# Fitting a minibinder to signal peptidase I

The surface this binder covers is a largely hydrophobic patch of strands and neighbouring loops on signal peptidase I from Chloroflexota. An 84-residue minibinder lies across it, using its second helix and several strands.

Target sequence: MNNLLLFIKQFRLFNISGQSMLPILSDGDVVITTSRIDFFQRGSIIVFTHNSNKEILFVKRIIGLPTEILNCNESFENIIIDSDEIFVLGDNQLDSFDSRKYGPIKMDQVLGKIIFRVWPLNKFGLIK

Starting binder: QRLTFDFSELDREAFEELYRRLSGFPVRRDPRDPYTLILEASSPEDAGAFVLEILSFLEERRAPAELRFRNPDGRPNRMRYPPR

The two are predicted to dock like this:
Amino acid sequence: MNNLLLFIKQFRLFNISGQSMLPILSDGDVVITTSRIDFFQRGSIIVFTHNSNKEILFVKRIIGLPTEILNCNESFENIIIDSDEIFVLGDNQLDSFDSRKYGPIKMDQVLGKIIFRVWPLNKFGLIK
Amino acid sequence: QRLTFDFSELDREAFEELYRRLSGFPVRRDPRDPYTLILEASSPEDAGAFVLEILSFLEERRAPAELRFRNPDGRPNRMRYPPR
């Protein structure tokens, strides 16, 4: 594998659509993603594919890490996150289709991590 | 609207090369601080392309840097590259 080519394609612009990451990300925000993810970190906002249609991309925040046990959906059953999985939520929890509905996702579904907002300019900068 | 970027952590040769690469953007040097660039961005494409060029430059040189900038409302911000 050519490591230089990987670095050249590391960064991408991504247009945010929808309401699931309010208030931190709004419909129409433009962000930069990196495909370089050395480790999955709680609180990171990631871009991933979901199962059957790799052309549709989703944006959610990592809430659960591999091997953790969570109780996020008010059920009496805990959610156990496998060693190759992460559990994701939208920041707008009342209006988000996320791991509460479809369970943890596989780490190999993750395409990138959002690192920076370039637009609108009054919100230019790092994204927490 | 304008953004202000501080590149004082780059050595002078690296900064001058970066500035040459950015010559196609609506950017100027701060007259009081030659390592500070001021970008007048009017579109997401311009702002995005500008930041991507900076990141690509830093990646090519494998030169760690802290990107310091100010948003249009004047608030300071920063990002370490490469990230920790």
């Amino acid at each position: 594998m050519n490591n230089l080519l990987l670095f050249i394609k590391q960064f991408r612009l991504f247009n945010i659509s929808g309401q699931s990451m309010l208030p931190i990300l709004s419909d129409g925000d433009v962000v930069i993603t990196t495909s370089r993810i050395d480790f999955f970190q709680r609180g990171s906002i990631i871009v991933f594919t979901h199962n059957s249609n790799k052309e549709i991309l989703f944006v959610k925040r990592i809430i659960g890490l591999p091997t953790e046990i969570l109780n996020c959906n008010e059920s009496f059953e805990n959610i156990i996150i496998d060693s190759d999985e992460i559990f994701v939520l939208g920041d707008n929890q009342l209006d988000s289709f996320d791991s509460r509905k479809y369970g943890p996702i596989k780490m190999d579904q993750v395409l990138g991590k959002i690192i920076f907002r370039v637009w609108p300019l009054n919100k230019f900068g790092l994204i927490k | 609207q304008r953004l202000t970027f501080d590149f004082s952590e780059l050595d002078r040769e690296a900064f001058e090369e970066l500035y040459r690469r950015l010559s196609g953007f609506p950017v100027r040097r701060d007259p009081r601080d030659p390592y500070t660039l001021i970008l007048e961005a009017s579109s997401p494409e311009d702002a995005g392309a500008f930041v991507l060029e900076i990141l690509s430059f830093l990646e090519e040189r494998r030169a760690p840097a802290e990107l310091r900038f100010r948003n249009p409302d004047g608030r300071p911000n920063r990002m370490r590259y490469p990230p920790r």

Every structure and binding outcome here is computed, not measured. Each mutant is built on and compared with the current lead, the best design up to that point.

## Ser43 to Asn

Q: Binder Ser43, in a loop, grazes target Trp119. Is Asn here predicted to harm or help the complex?

A: Neither; it is roughly neutral, and Ser43 stays. Asn makes the same glancing contact, so its extra length probably finds little use.

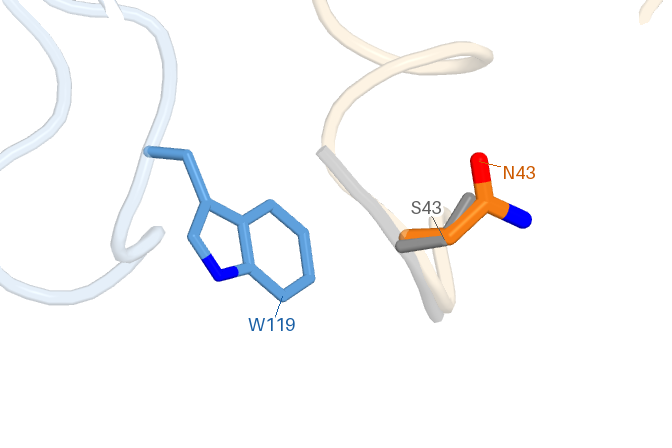
Ser43 to Asn beside target Trp119, with the old side chain gray, the new one orange and target residues blue. The close-ups each come from a single predicted structure, whose polar contacts are dashed; the discussion ignores those that don't recur across predictions.

## Leu52 to Val

Q: Binder Leu52, on helix 2, rests against target Phe11, Leu13 and Ile32. True or false: the Val mutant is predicted to bind less tightly than the current lead.

A: False; predicted binding is tighter, and Val52 is carried forward. It keeps Phe11 and Ile32 but lets go of Leu13. A shorter hydrophobic side chain may seat the helix more comfortably, though the contacts alone don't explain the gain.

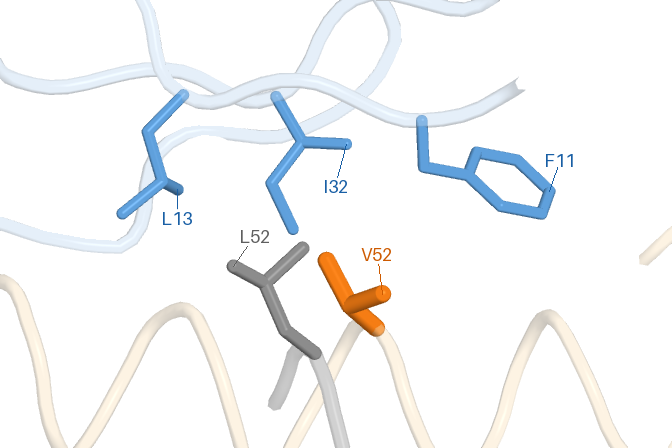
Leu52 to Val with target Phe11, Leu13 and Ile32.

## Ala41 to Pro and Ala63 to Glu

Q: In the binder's loops, Ala41 touches target Leu121, while Ala63 has no lasting target contact. Do Pro41 and Glu63 together enhance predicted affinity?

A: Yes, and both join the current lead. Pro41 still meets Leu121, Glu63 remains off the target, and binder Met79 picks up target Ile115. Proline may stiffen its loop, but neither replacement can be credited separately.

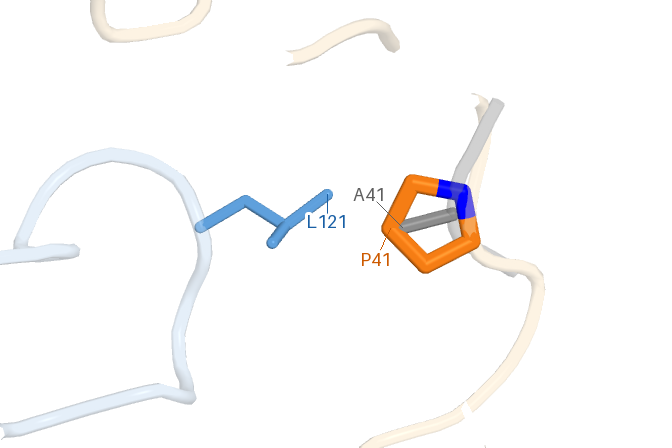
Ala41 to Pro beside target Leu121.

## Arg78 to Lys

Q: Binder Arg78, on strand 4, only brushes target Leu126. Would the Lys mutant be expected to bind better or worse?

A: About the same, so Arg78 remains. Lys preserves both the positive charge and the faint contact.

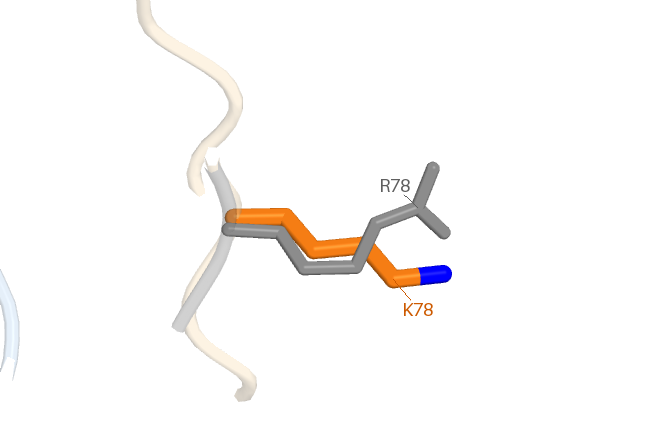
Arg78 to Lys, with no target residue near enough to draw.

## Pro72 to Met

Q: Binder Pro72 leans on target Leu121 from a loop. In what direction, if any, would Met move predicted binding?

A: It stays put, and Pro72 is kept. Met finds no stable partner, while binder Asn71 switches its hydrogen bond from the backbone of target Phe124 to that of Asn122. The proline's contact appears dispensable.

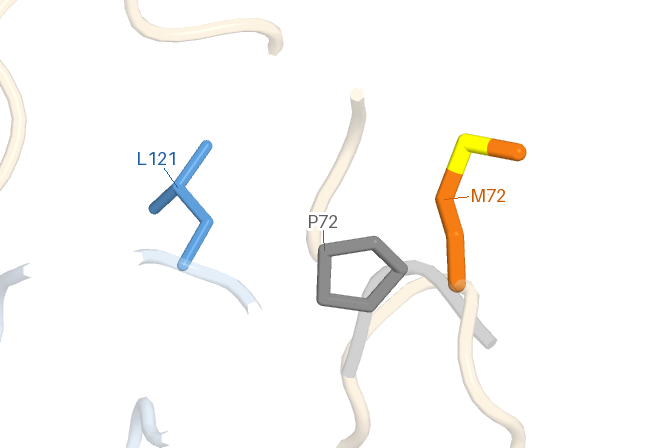
Pro72 to Met near target Leu121.

## Phe5 to Glu

Q: Binder Phe5, on strand 1, lies against target Phe124. Is Glu here harmful or helpful in the model?

A: Harmful, so Phe5 stays. Glu hardly reaches Phe124, and a new hydrogen bond from binder Glu59 to target Gln10 doesn't make up the loss. A charged carboxylate is probably a poor substitute for a ring beside this aromatic residue.

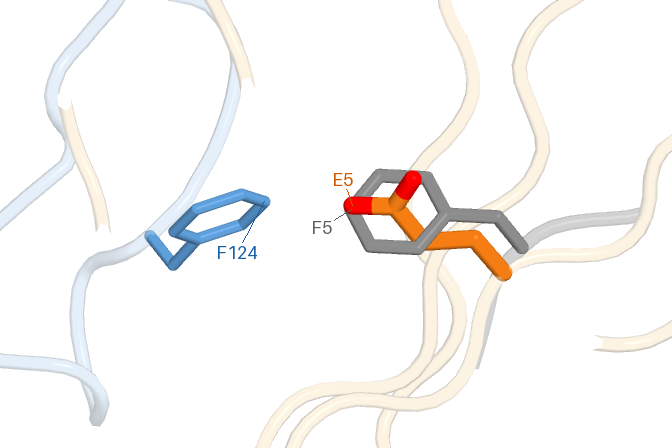
Phe5 to Glu beside target Phe124.

## Arg84 to Ser

Q: The binder's C-terminal Arg84 hydrogen-bonds through its backbone to target Gln41. True or false: Ser weakens predicted binding.

A: False; it is roughly equal, and Arg84 remains. Ser loses the bond and merely skims Gln41, suggesting that this terminal link matters little.

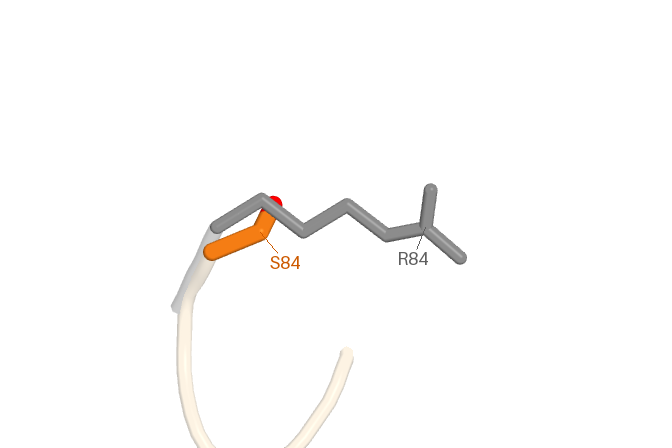
Arg84 to Ser, with no target residue in drawing range.

## Arg75 to His

Q: Binder Arg75, on strand 4, has no consistent target contact. Does the His mutant show enhanced computed affinity?

A: No, it is comparable, and the replacement is dropped. His also fails to engage the target, which likely explains the indifference.

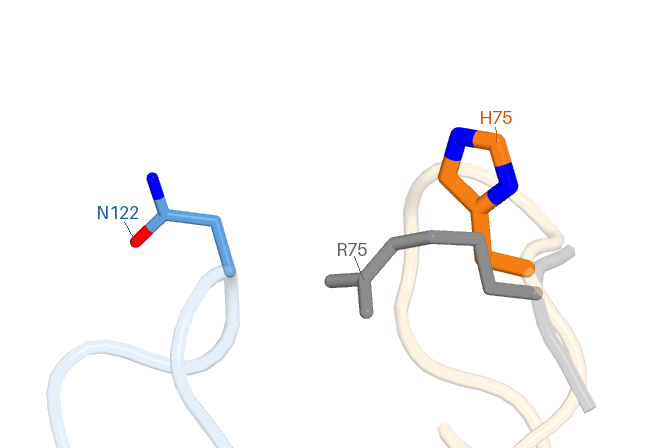
Arg75 to His near target Asn122.

## Ser43 to Thr

Q: Binder Ser43 still only grazes target Trp119. Would Thr be predicted to bind better or worse?

A: Neither, and Ser43 again stays. Thr touches Trp119 just as lightly. With Asn also neutral, small polar residues look interchangeable here.

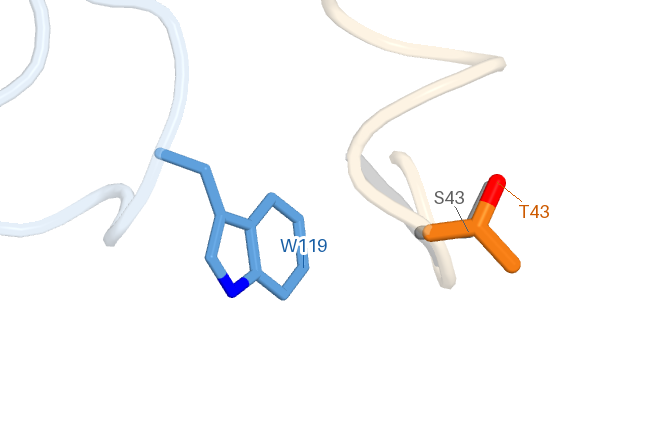
Ser43 to Thr beside target Trp119.

## Leu55 to Phe

Q: Binder Leu55, on helix 2, contacts target Phe11 and Ile32. Which way, if any, would Phe move predicted binding?

A: Upward, and Phe55 enters the current lead. The ring keeps Phe11 and trades Ile32 for Ile115 and Phe116, plausibly filling hydrophobic space that leucine could not reach. Binder Asn71 also gains a hydrogen bond to the backbone of target Leu121.

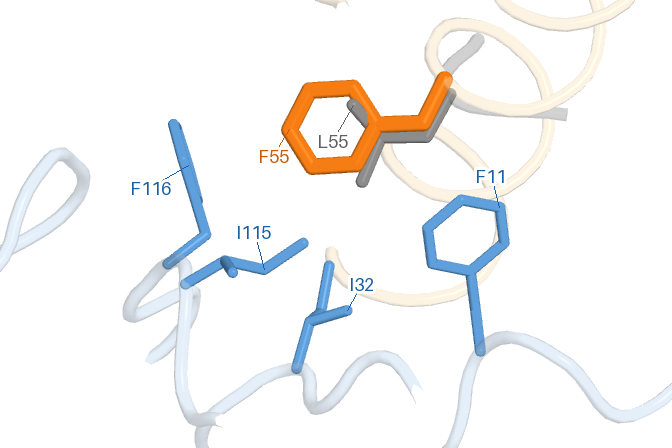
Leu55 to Phe among target Phe11, Ile32, Ile115 and Phe116.

## Pro44 to Val and Glu59 to Leu

Q: On the binder's helix 2, Pro44 sits against target Val30 and Trp119, while Glu59 now touches target Phe11 and forms a salt bridge with Arg36. Are Val44 and Leu59 together predicted to harm or help?

A: They harm predicted binding greatly and are discarded. Val44 keeps the proline's partners, but Leu59 loses Phe11 and the salt bridge, only brushing Gln10 and Arg36. The lost charge pair could be responsible, as could removing a proline suited to starting the helix; this mutant cannot separate them.

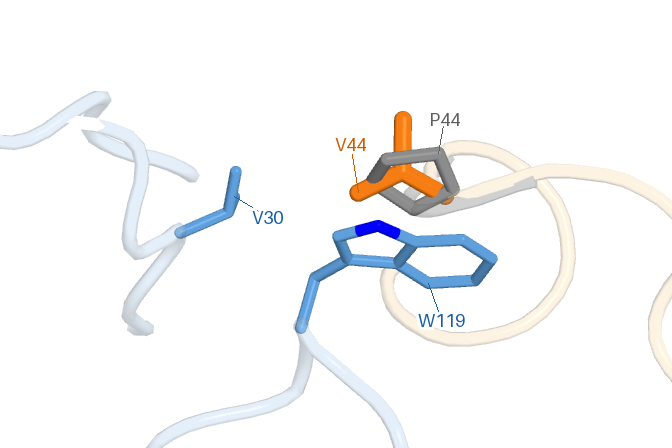
Pro44 to Val with target Val30 and Trp119.

## Phe7 to Leu

Q: The binder's Phe7 is a loop residue without a regular target contact. True or false: Leu lowers predicted affinity.

A: False; it is about equal, and Phe7 stays. Leu makes no contact either. Binder Phe69 and Met79 shed some target contacts, at no evident cost.

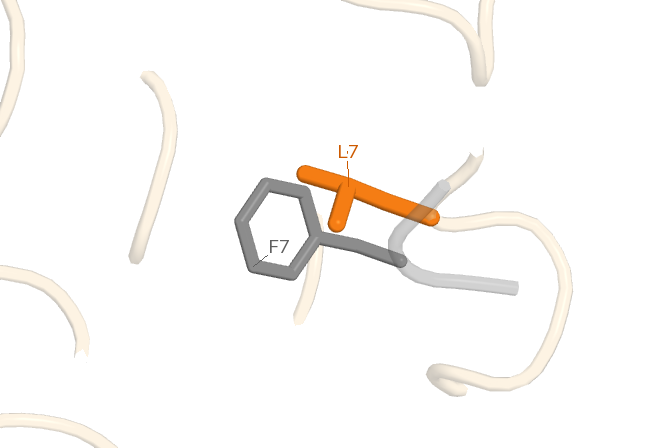
Binder Phe7 to Leu, with no target residue close enough to show.

## Pro44 to Arg and Glu59 to Ser

Q: Binder Pro44 meets target Val30 and Trp119, and binder Glu59 meets target Phe11 and Arg36. Do Arg44 and Ser59 together enhance predicted affinity?

A: No, they diminish it, and neither is kept. Arg44 retains Val30 and Trp119, while Ser59 holds Phe11 without the salt bridge. Both double mutants at these positions give up the proline and the charge pair, so either loss may matter.

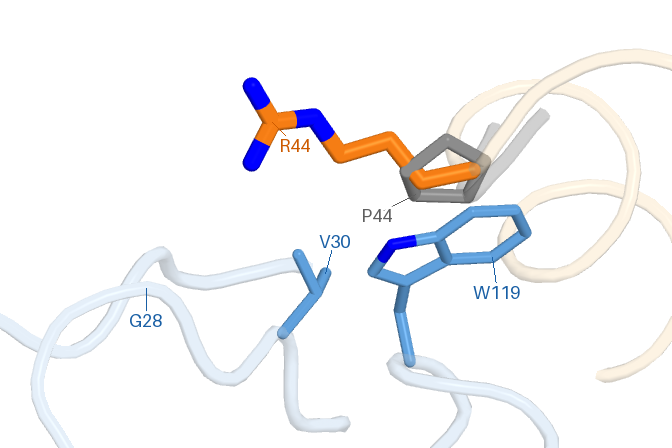
Pro44 to Arg with target Gly28, Val30 and Trp119.

## Val51 to Ala

Q: Binder Val51, on helix 2, nestles among target Ile32, Phe116, Val118 and Phe124. Would the Ala mutant be expected to bind better or worse?

A: About the same, and Val51 remains. Ala reaches only Phe124, so the tolerance is surprising. New contacts may compensate: binder Pro72 meets target Asn122, and binder Asn77 hydrogen-bonds to the backbone of Phe124.

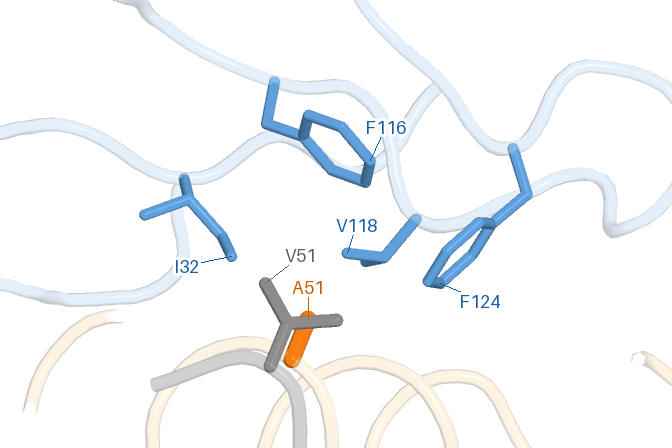
Val51 to Ala among target Ile32, Phe116, Val118 and Phe124.

## Asn71 to Gln

Q: Binder Asn71, on strand 3, touches target Phe124 and hydrogen-bonds to the backbone there and at Leu121. Where would Gln take predicted binding?

A: Nowhere in particular, so Asn71 stays. The longer amide keeps only the bond to Phe124, which suggests that the other interactions add little.

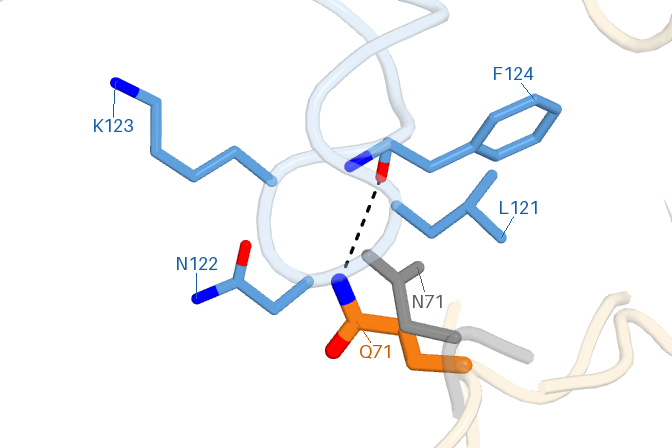
Asn71 to Gln beside target Leu121, Asn122, Lys123 and Phe124.

## Phe69 to Arg

Q: Binder Phe69, on strand 3, presses against target Phe116, Phe124 and Gly125. Is Arg here harmful or helpful in the model?

A: Very harmful, and Phe69 is retained. Arg has no stable target contact, and binder Val51, Val52 and Phe55 lose target Val118, Ile32 and Ile115, respectively. New contacts form with target Leu4 and Phe7. The binder seems to shift when a charge replaces the ring in this hydrophobic cluster.

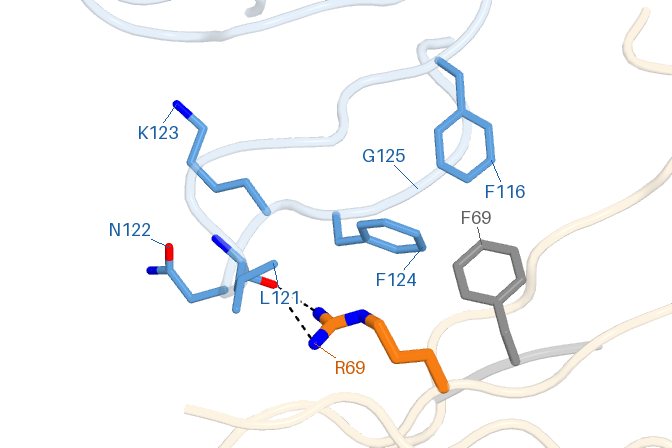
Phe69 to Arg with target Phe116 and the stretch from Leu121 to Gly125.

## Tyr81 to Phe

Q: Binder Tyr81, on strand 4, rests on target Phe11. True or false: the Phe mutant is predicted to bind less tightly.

A: False; predicted binding tightens, and Phe81 joins the current lead. The ring itself now scarcely touches Phe11, but binder Val52, Glu59 and Met79 regain target Leu13, Gln10 and Ile115, respectively. Binder Asn71 and Arg75 lose hydrogen bonds to the target backbone. Removing the hydroxyl may let the surrounding surfaces settle together.

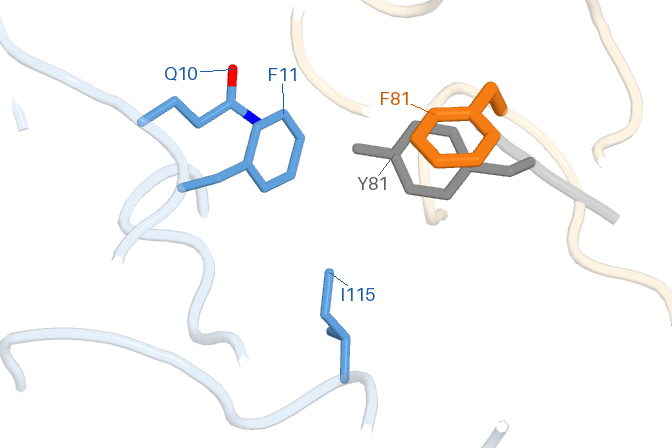
Tyr81 to Phe near target Gln10, Phe11 and Ile115.

## Pro72 to Ser

Q: Binder Pro72 still leans on target Leu121. Does Ser enhance computed affinity?

A: No, it is comparable, and Pro72 stays. Ser swaps the packing for a hydrogen bond to the backbone of Leu121. Since Met is neutral too, this position appears permissive.

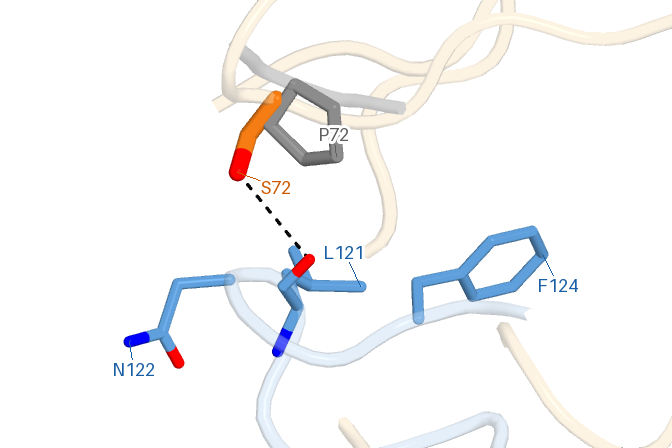
Pro72 to Ser near target Leu121, Asn122 and Phe124.

## Arg84 to Gln

Q: Binder Arg84 now just brushes target Gln41 and Lys113. Would the Gln mutant be predicted to bind better or worse?

A: Neither, so Arg84 remains. Gln84 hydrogen-bonds to Lys113 through its own backbone, but as with Ser, the chain's end seems to have little influence.

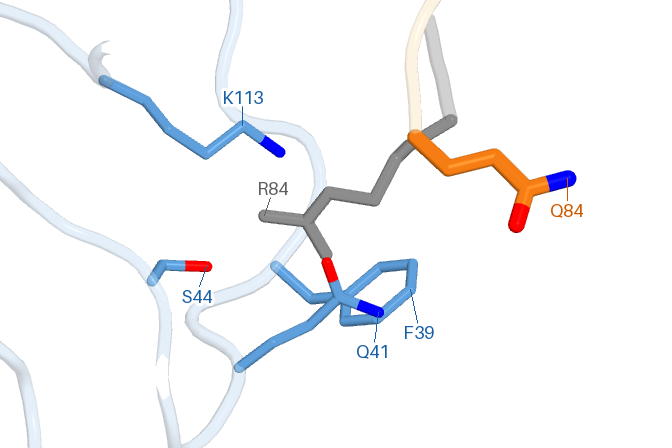
Arg84 to Gln with target Phe39, Gln41, Ser44 and Lys113.

## The resulting design

The best design overall is the Tyr81 to Phe mutant, which also carries Pro41, Val52, Phe55 and Glu63. It is predicted to bind far better than the starting binder, with a confidently modelled interface.

Final binder: QRLTFDFSELDREAFEELYRRLSGFPVRRDPRDPYTLILEPSSPEDAGAFVVEIFSFLEERREPAELRFRNPDGRPNRMRFPPR

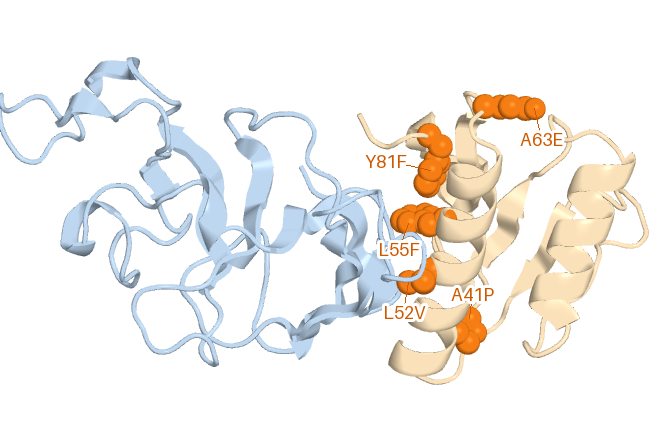
The whole final complex, with the target pale blue, the binder pale orange and the side chains that differ from the start as orange spheres.

## What this target wants

The predictions favor a hydrophobic binder face with well-placed rings. Binder Phe69 covers target Phe116, Phe124 and Gly125, while binder Phe5 also meets Phe124. On helix 2, they favor compact Val52 against target Phe11, Leu13 and Ile32, and bulkier Phe55, which in the final model spans Phe11, Ile32, Ile115 and Phe116. Binder Val51 sits in the same cluster but tolerates Ala, and position 81 does better with Phe than Tyr.

Pro41 and Glu63 are favored as a pair, with their separate roles unknown. Pro44 and Glu59 are likewise best kept, although the salt bridge to target Arg36 is not among the final model's contacts. Binder positions 7, 43, 71, 72, 75, 78 and 84 accept the replacements tried, and extra hydrogen bonds at the rim bring no clear predicted gain. Above all, the predictions argue against charged side chains in place of the rings at binder positions 5 and 69.